Engineer: The target is an Htaa domain-containing protein from Actinomycetes.

Target sequence: MNLTWTIRRSFVDYVERSGGSVEASDGAHRSADGFVFETVESNAHSARYRGTVRFRAHGGLLDVIVADPQVRFEGAGGTIAVRASEDPSDPPVVLARVGEPDAAGAPQLRLTVDGARLLGDVYSPGELLDPFRAAGEDA

Starting nanobody, numbered sequentially: QVQLQESGGGLVQAGGSLRLSCAVSGITFSLSNLYWYRQAPGKQRELVAIITRVGRIKYADSAKGRFTISRDNTKNTVYLQMDNLKPEDTAVYYCNANLKGTEYWGQGTQVTVSS

This is the structural model for those sequences.
């Protein structure tokens, strides 16, 4: 069951309209429904994925890495963390907290302080990212 | 209505200084990331400097050590102090604001550096 996630469409659009690039690699690919990250392992408490989405703009002054997402479930909520660098030994950054699902059942992902910094301060802490889907349906 | 109004451009001799200003209205300035871009004749527009809503600053290599970006949230204004100007700094300089992914542009101000 792979992770399908746009991250935040307005950020993707911003980077591309600036003449930049958004590239998926290393186990991730871009689909009509968002970026698809390959499942490494999953259990009742967590899931780990493989793949990289890299945002580049402004001659390299904006260079954002969202790699190898890890979803952890903690009671009614959870976190999604990502590696923010090319070095696989760097610890993951908690990008967002997973809140109660909305009325349609979609997870509400709210940026942490570190997540807001990761995205170049374009968004404030507490702002919503796009929901992910982790259901195991074939695409 | 969103408006970004640049000022402070002009003609200056090489080695001189200019201070550009961009007054912003119609959006929440304190929540916006602010940018200075420039475009020389026949070239693509390039980023010069960024100051984020939380005050983090980045410069293009061509600007490091000579240019200083700053912001004053009480005046809704972003500045670019340009020192030790060179003829290759000649360009139209544009202010840009990004509020939550939406970009707004000024009309530009001309900077001309004579040798």
């Amino acid at each position: 069951m792979n992770l399908t996630w746009t991250i935040r469409r307005s950020f993707v659009d911003y980077v591309e309209r600036s003449g930049g690039s958004v590239e998926a690699s290393d186990g991730a690919h871009r689909s009509a429904d968002g970026f698809v990250f390959e499942t490494v392992e999953s259990n009742a408490h967590s899931a780990r994925y493989r793949g990289t989405v890299r945002f580049r703009a402004h001659g390299g002054l904006l260079d954002v890495i969202v790699a190898d997402p890890q979803v952890r479930f903690e009671g009614a909520g959870g976190t999604i963390a990502v590696r923010a660098s090319e070095d696989p030994s760097d610890p993951p950054v908690v990008l967002a907290r997973v809140g109660e699902p909305d009325a349609a059942g979609a997870p509400q992902l709210r940026l942490t302080v570190d997540g807001a910094r990761l995205l170049g301060d374009v968004y404030s802490p507490g702002e919503l990212l796009d929901p992910f889907r982790a259901a195991g349906e074939d695409a | 209505q969103v408006q970004l109004q640049e000022s402070g451009g002009g003609l200056v001799q090489a080695g001189g200084s200019l201070r550009l200003s961009c007054a912003v209205s119609g959006i929440t300035f304190s929540l916006s990331n602010l940018y200075w871009y420039r475009q020389a004749p026949g070239k693509q527009r390039e980023l010069v400097a960024i100051i984020t809503r939380v005050g983090r600053i980045k410069y293009a290599d061509s600007a490091k050590g000579r240019f200083t970006i700053s912001r004053d949230n009480t005046k809704n204004t972003v500045y670019l102090q340009m020192d030790n100007l060179k003829p290759e700094d000649t360009a139209v300089y544009y202010c840009n604001a990004n509020l939550k992914g939406t970009e707004y542009w000024g009309q530009g101000t001309q900077v001309t550096v004579s040798s």

Analyst: Every structure and every gain, loss or tie here is computed, not measured.

Engineer: The first trial is E103->A in the binder's CDR3, where the glutamate rests against the target's Y14. Gain, loss or neutral?

Analyst: A predicted loss, with no reliable pose. Alanine is probably too short to cover that ring. The starting design remains the current lead.

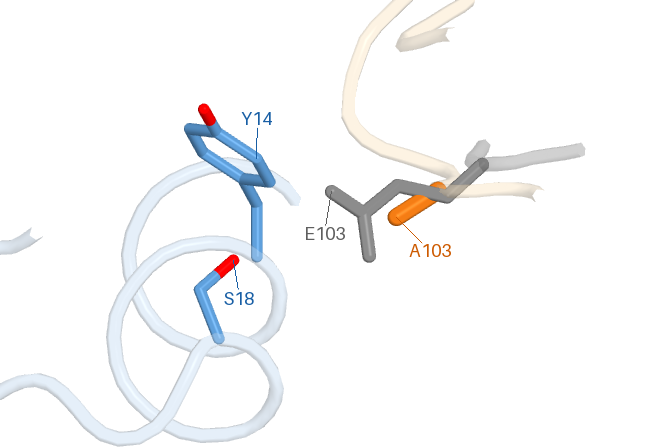
E103->A near the target's Y14 and S18, with old side chains gray, new ones orange and target residues blue. Dashes in these pictures mark polar contacts in a single prediction; the text counts only contacts that most of the models share.

Engineer: Is the binder improved by E103->W together with V54->K in CDR2, where valine touches the target's D121?

Analyst: It appears not; predicted binding worsens sharply and the pose becomes uncertain. Either larger side chain might crowd the interface, but their effects can't be separated.

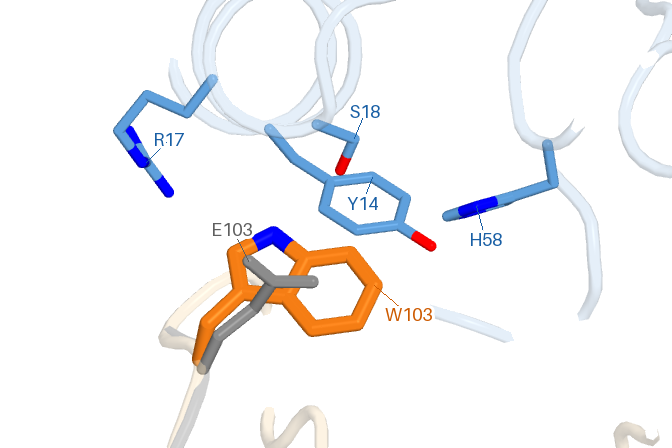
E103->W laid onto the earlier pose, with the target's Y14, R17, S18 and H58.

Engineer: In CDR3, G101 hydrogen-bonds through its backbone to the target's R17. Does G101->A at least match the current lead?

Analyst: Yes, and it surpasses it in the predictions. Alanine nestles against the target's S10, Y14 and Y123, suggesting that its methyl fills a small hollow. The binder's R53 and K58 also gain packing on the target's D121 and L61, respectively. This becomes the current lead.

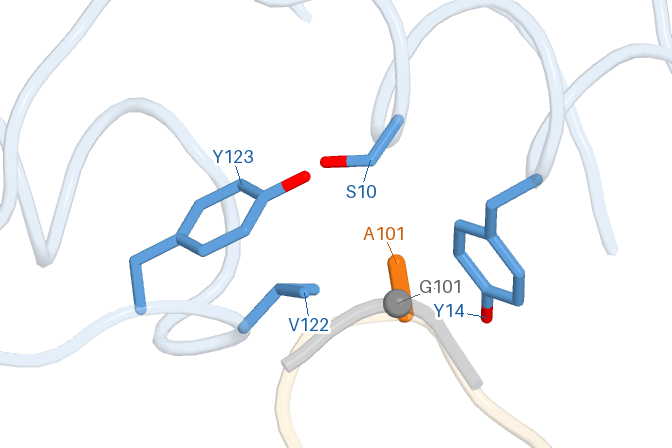
G101->A among the target's S10, Y14, V122 and Y123.

Engineer: Y35 in CDR1 hydrogen-bonds to the target's Y14. True or false: Y35->L would favor binding.

Analyst: True, as modelled. Yet leucine makes no lasting target contact, and the binder's I50 loses its contact with the target's L61, so the contacts don't explain the gain. L35 joins A101 in the current lead.

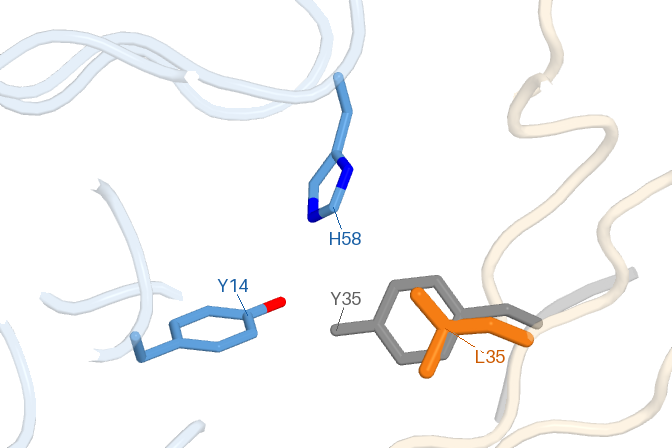
Y35->L beside the target's Y14 and H58.

Engineer: N98 in CDR3 now both touches and hydrogen-bonds to the target's Y14. Does N98->L bind more tightly than the current lead?

Analyst: No, far less tightly, by prediction. Leucine still touches the ring but loses the hydrogen bond, which suggests that Y14 needs a polar partner here.

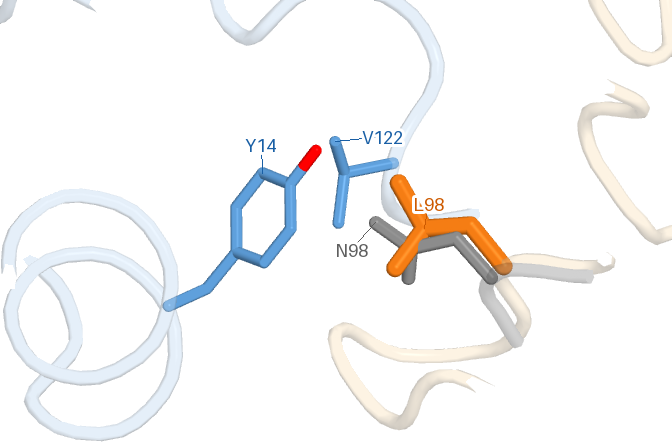
N98->L with the target's Y14 and V122.

Engineer: R53 in CDR2 hydrogen-bonds to the backbone of the target's D121 and Y123, lies against D121 and S124, and forms a salt bridge with D121. How would you label R53->K?

Analyst: Neutral, in the predictions. Lysine loses the salt bridge and packing with D121 but keeps both backbone bonds and the S124 contact, so those may matter more. The current lead keeps arginine.

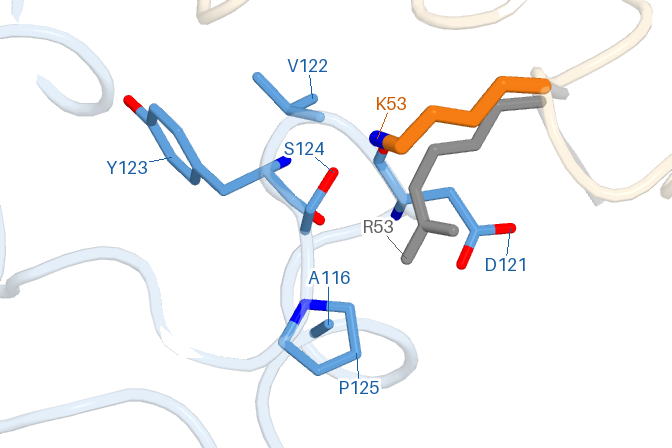
R53->K along the target's D121, Y123 and S124.

Engineer: The binder's A101 sits against the target's S10, Y14 and Y123. Does A101->I improve things?

Analyst: It appears not; computed binding falls steeply, and no dependable pose emerges. The hollow likely has room for a methyl but not a branched side chain.

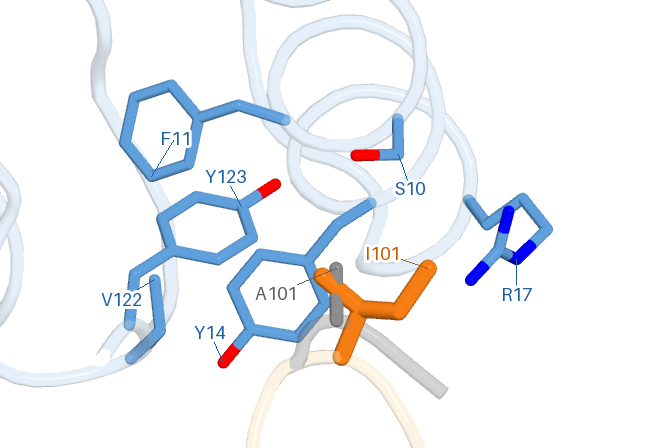
A101->I among the target's S10, F11, Y14 and Y123.

Engineer: Next come R53->S and N98->D together, at the binder's links to the target's D121 loop and Y14. Is this at least as good as the current lead?

Analyst: No, it is predicted to fall far short, with its placement unresolved. Serine may not reach the loop backbone, and aspartate puts a charge beside an aromatic ring. Either could be responsible.

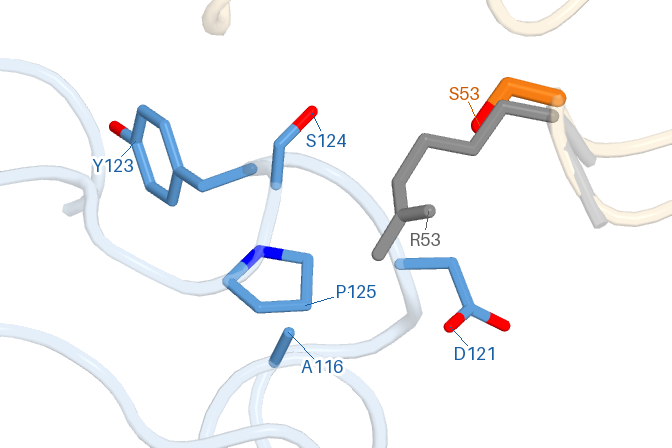
R53->S near the target's D121, Y123 and S124.

Engineer: T52 in CDR2 touches and hydrogen-bonds to the target's D121. True or false: T52->L would favor binding.

Analyst: False; it is expected to disfavor binding strongly, and the pose is unreliable. Leucine probably crowds the carboxylate while depriving it of a hydroxyl partner.

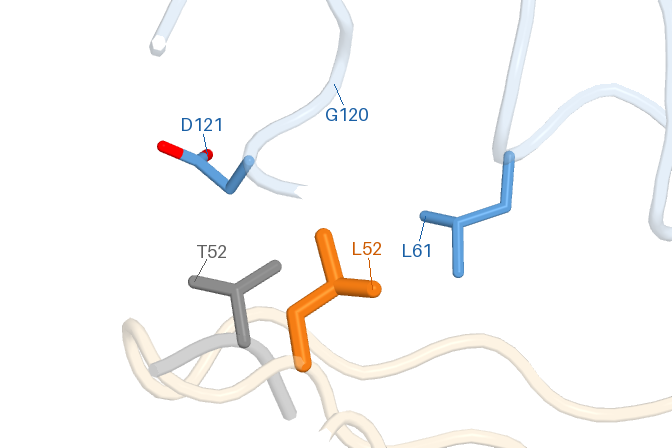
T52->L beside the target's L61, G120 and D121.

Engineer: In CDR2, V54 now only grazes the target's D121. R56 forms a salt bridge with D121 and leans on the target's R117 despite their like charges. Do V54->L and R56->H together bind more tightly?

Analyst: No, predicted binding is much weaker, without a trustworthy pose. Shorter, mostly uncharged histidine would probably give up the salt bridge, but leucine's bulk could also contribute.

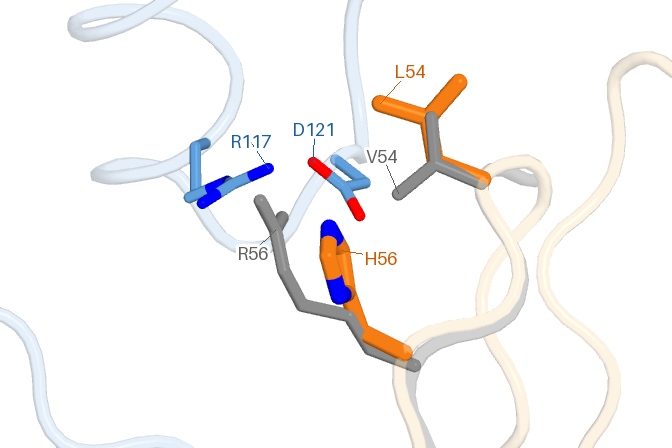
V54->L and R56->H with the target's R117 and D121.

Engineer: K100 in CDR3 lies against the target's Y123 and E127 and shares a backbone hydrogen bond with its V122. Is K100->Q a gain, a loss or neutral?

Analyst: A computed loss, although glutamine keeps those contacts and adds a hydrogen bond to E127. A positive charge near that glutamate may be worth more than the extra bond.

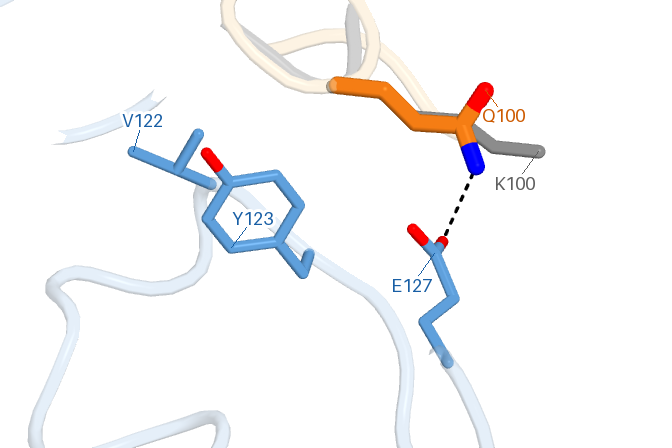
K100->Q with the target's V122, Y123 and E127.

Engineer: Is the binder improved by R53->Q plus K100->G? Both original residues contact the target's loop between D121 and E127.

Analyst: It appears not; modelled binding is far worse and the docking is doubtful. Two positive charges go, and glycine offers no side chain for packing, but neither substitution can be singled out.

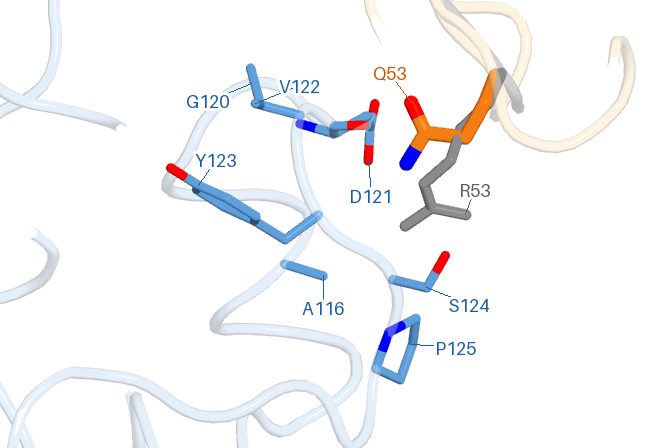
R53->Q laid onto the earlier pose, with the target's D121, Y123 and S124.

Engineer: Back to the binder's A101, against the target's S10, Y14 and Y123. Does A101->P hold level with the current lead?

Analyst: No, the prediction puts it far below, with no settled pose. Proline may overfill the hollow or distort CDR3, since its ring restricts the backbone and removes the amide hydrogen.

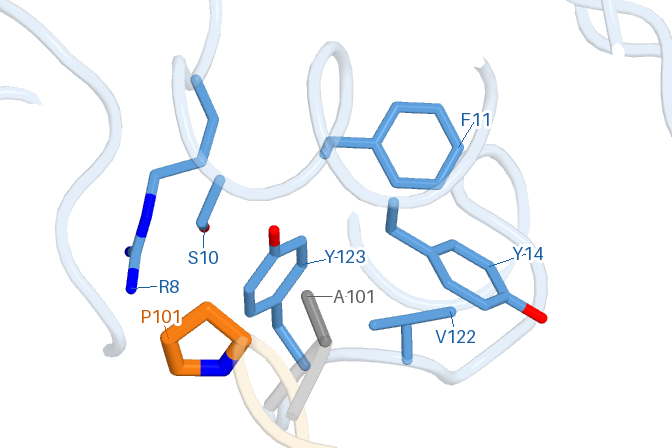
A101->P laid onto the earlier pose, with the target's S10, F11, Y14 and Y123.

Engineer: L34 in CDR1 has no consistent target contact, and V54 in CDR2 brushes the target's D121. True or false: L34->M with V54->T would favor binding.

Analyst: True, by prediction. Threonine presses against D121 and hydrogen-bonds to it, while methionine makes no regular target contact. The binder's N33 also gains packing on D121, and its R56 bonds to the backbone of the target's R117. A hydroxyl on a valine-sized side chain plausibly suits the carboxylate, though M34 could help indirectly. Both enter the current lead.

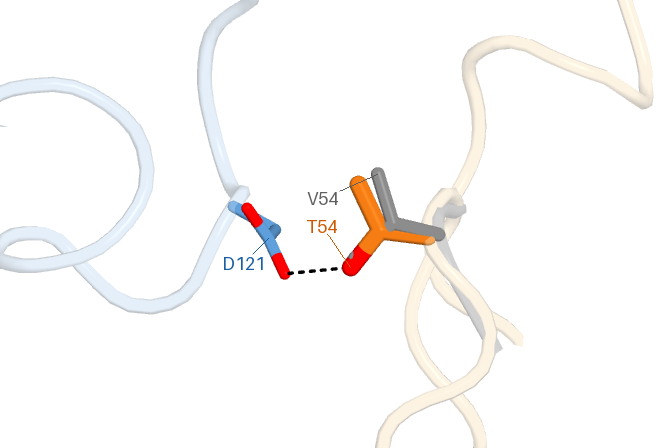
V54->T beside the target's D121.

Engineer: The binder's R53 still holds the target's D121, Y123 and S124. Does R53->A bind more tightly?

Analyst: No, much less tightly in the model, and its position is uncertain. Since lysine is tolerated, the likely need is a long, positive hydrogen-bond donor that reaches the loop backbone.

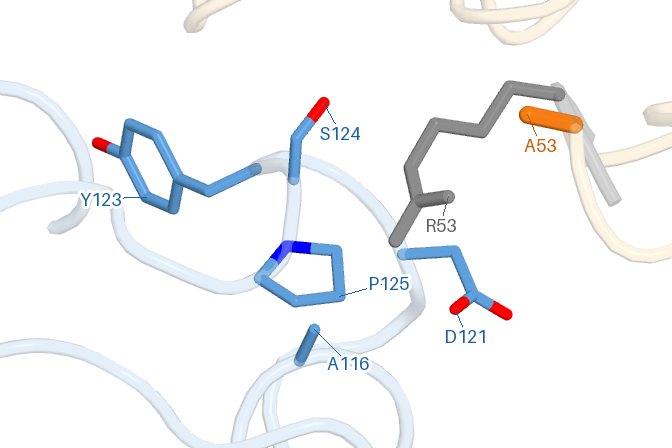
R53->A near the target's D121, Y123 and S124.

Engineer: In CDR2, T54 hydrogen-bonds to the target's D121, and Y59 lightly touches its L61. How would you label T54->D with Y59->F?

Analyst: A large predicted loss, with no convincing pose. Aspartate would likely repel D121, though the loss of the tyrosine hydroxyl isn't tested separately.

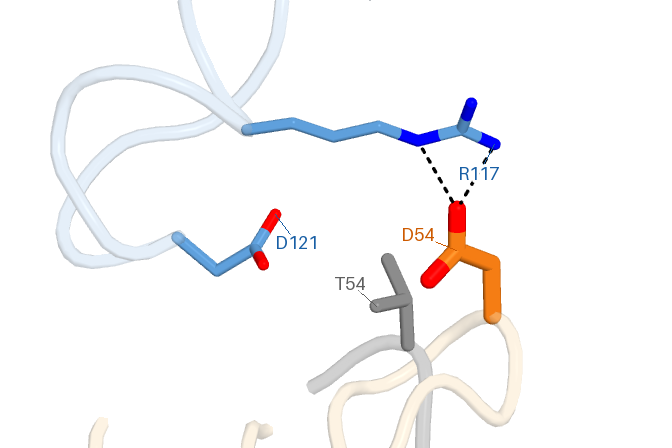
T54->D with the target's R117 and D121.

Engineer: Which design is best overall?

Analyst: The one carrying L34->M, Y35->L, V54->T and G101->A. It is predicted to bind far better than the start, with a confidently modelled interface.

Final sequence: QVQLQESGGGLVQAGGSLRLSCAVSGITFSLSNMLWYRQAPGKQRELVAIITRTGRIKYADSAKGRFTISRDNTKNTVYLQMDNLKPEDTAVYYCNANLKATEYWGQGTQVTVSS

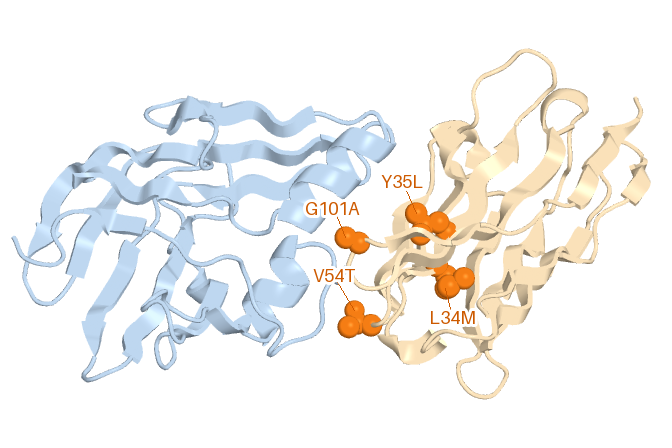
The final complex, with the target pale blue, the binder pale orange and the substituted side chains as orange spheres.

Engineer: What does this target want from a binder?

Analyst: Around the target's D121 loop, the predictions favor hydrogen-bond donors and positive charge: threonine at binder position 52, arginine or lysine at 53, and probably threonine at 54 and arginine at 56. Further along, they favor lysine at 100, near the target's E127.

Against the helix bearing the target's Y14, they favor asparagine at binder position 98, alanine at 101 and glutamate at 103, with leucine preferred to tyrosine at 35. The binder's L47 and K58 cover the target's H58 and L61 patch, and its N33 bonds to the target's G120 backbone, but these three go untested.

The predictions argue against leucine at binder positions 52 or 98, alanine at 53 or 103, losing the charge at 100, and bulk or proline at 101. Less certainly, they disfavor a large or acidic side chain at 54.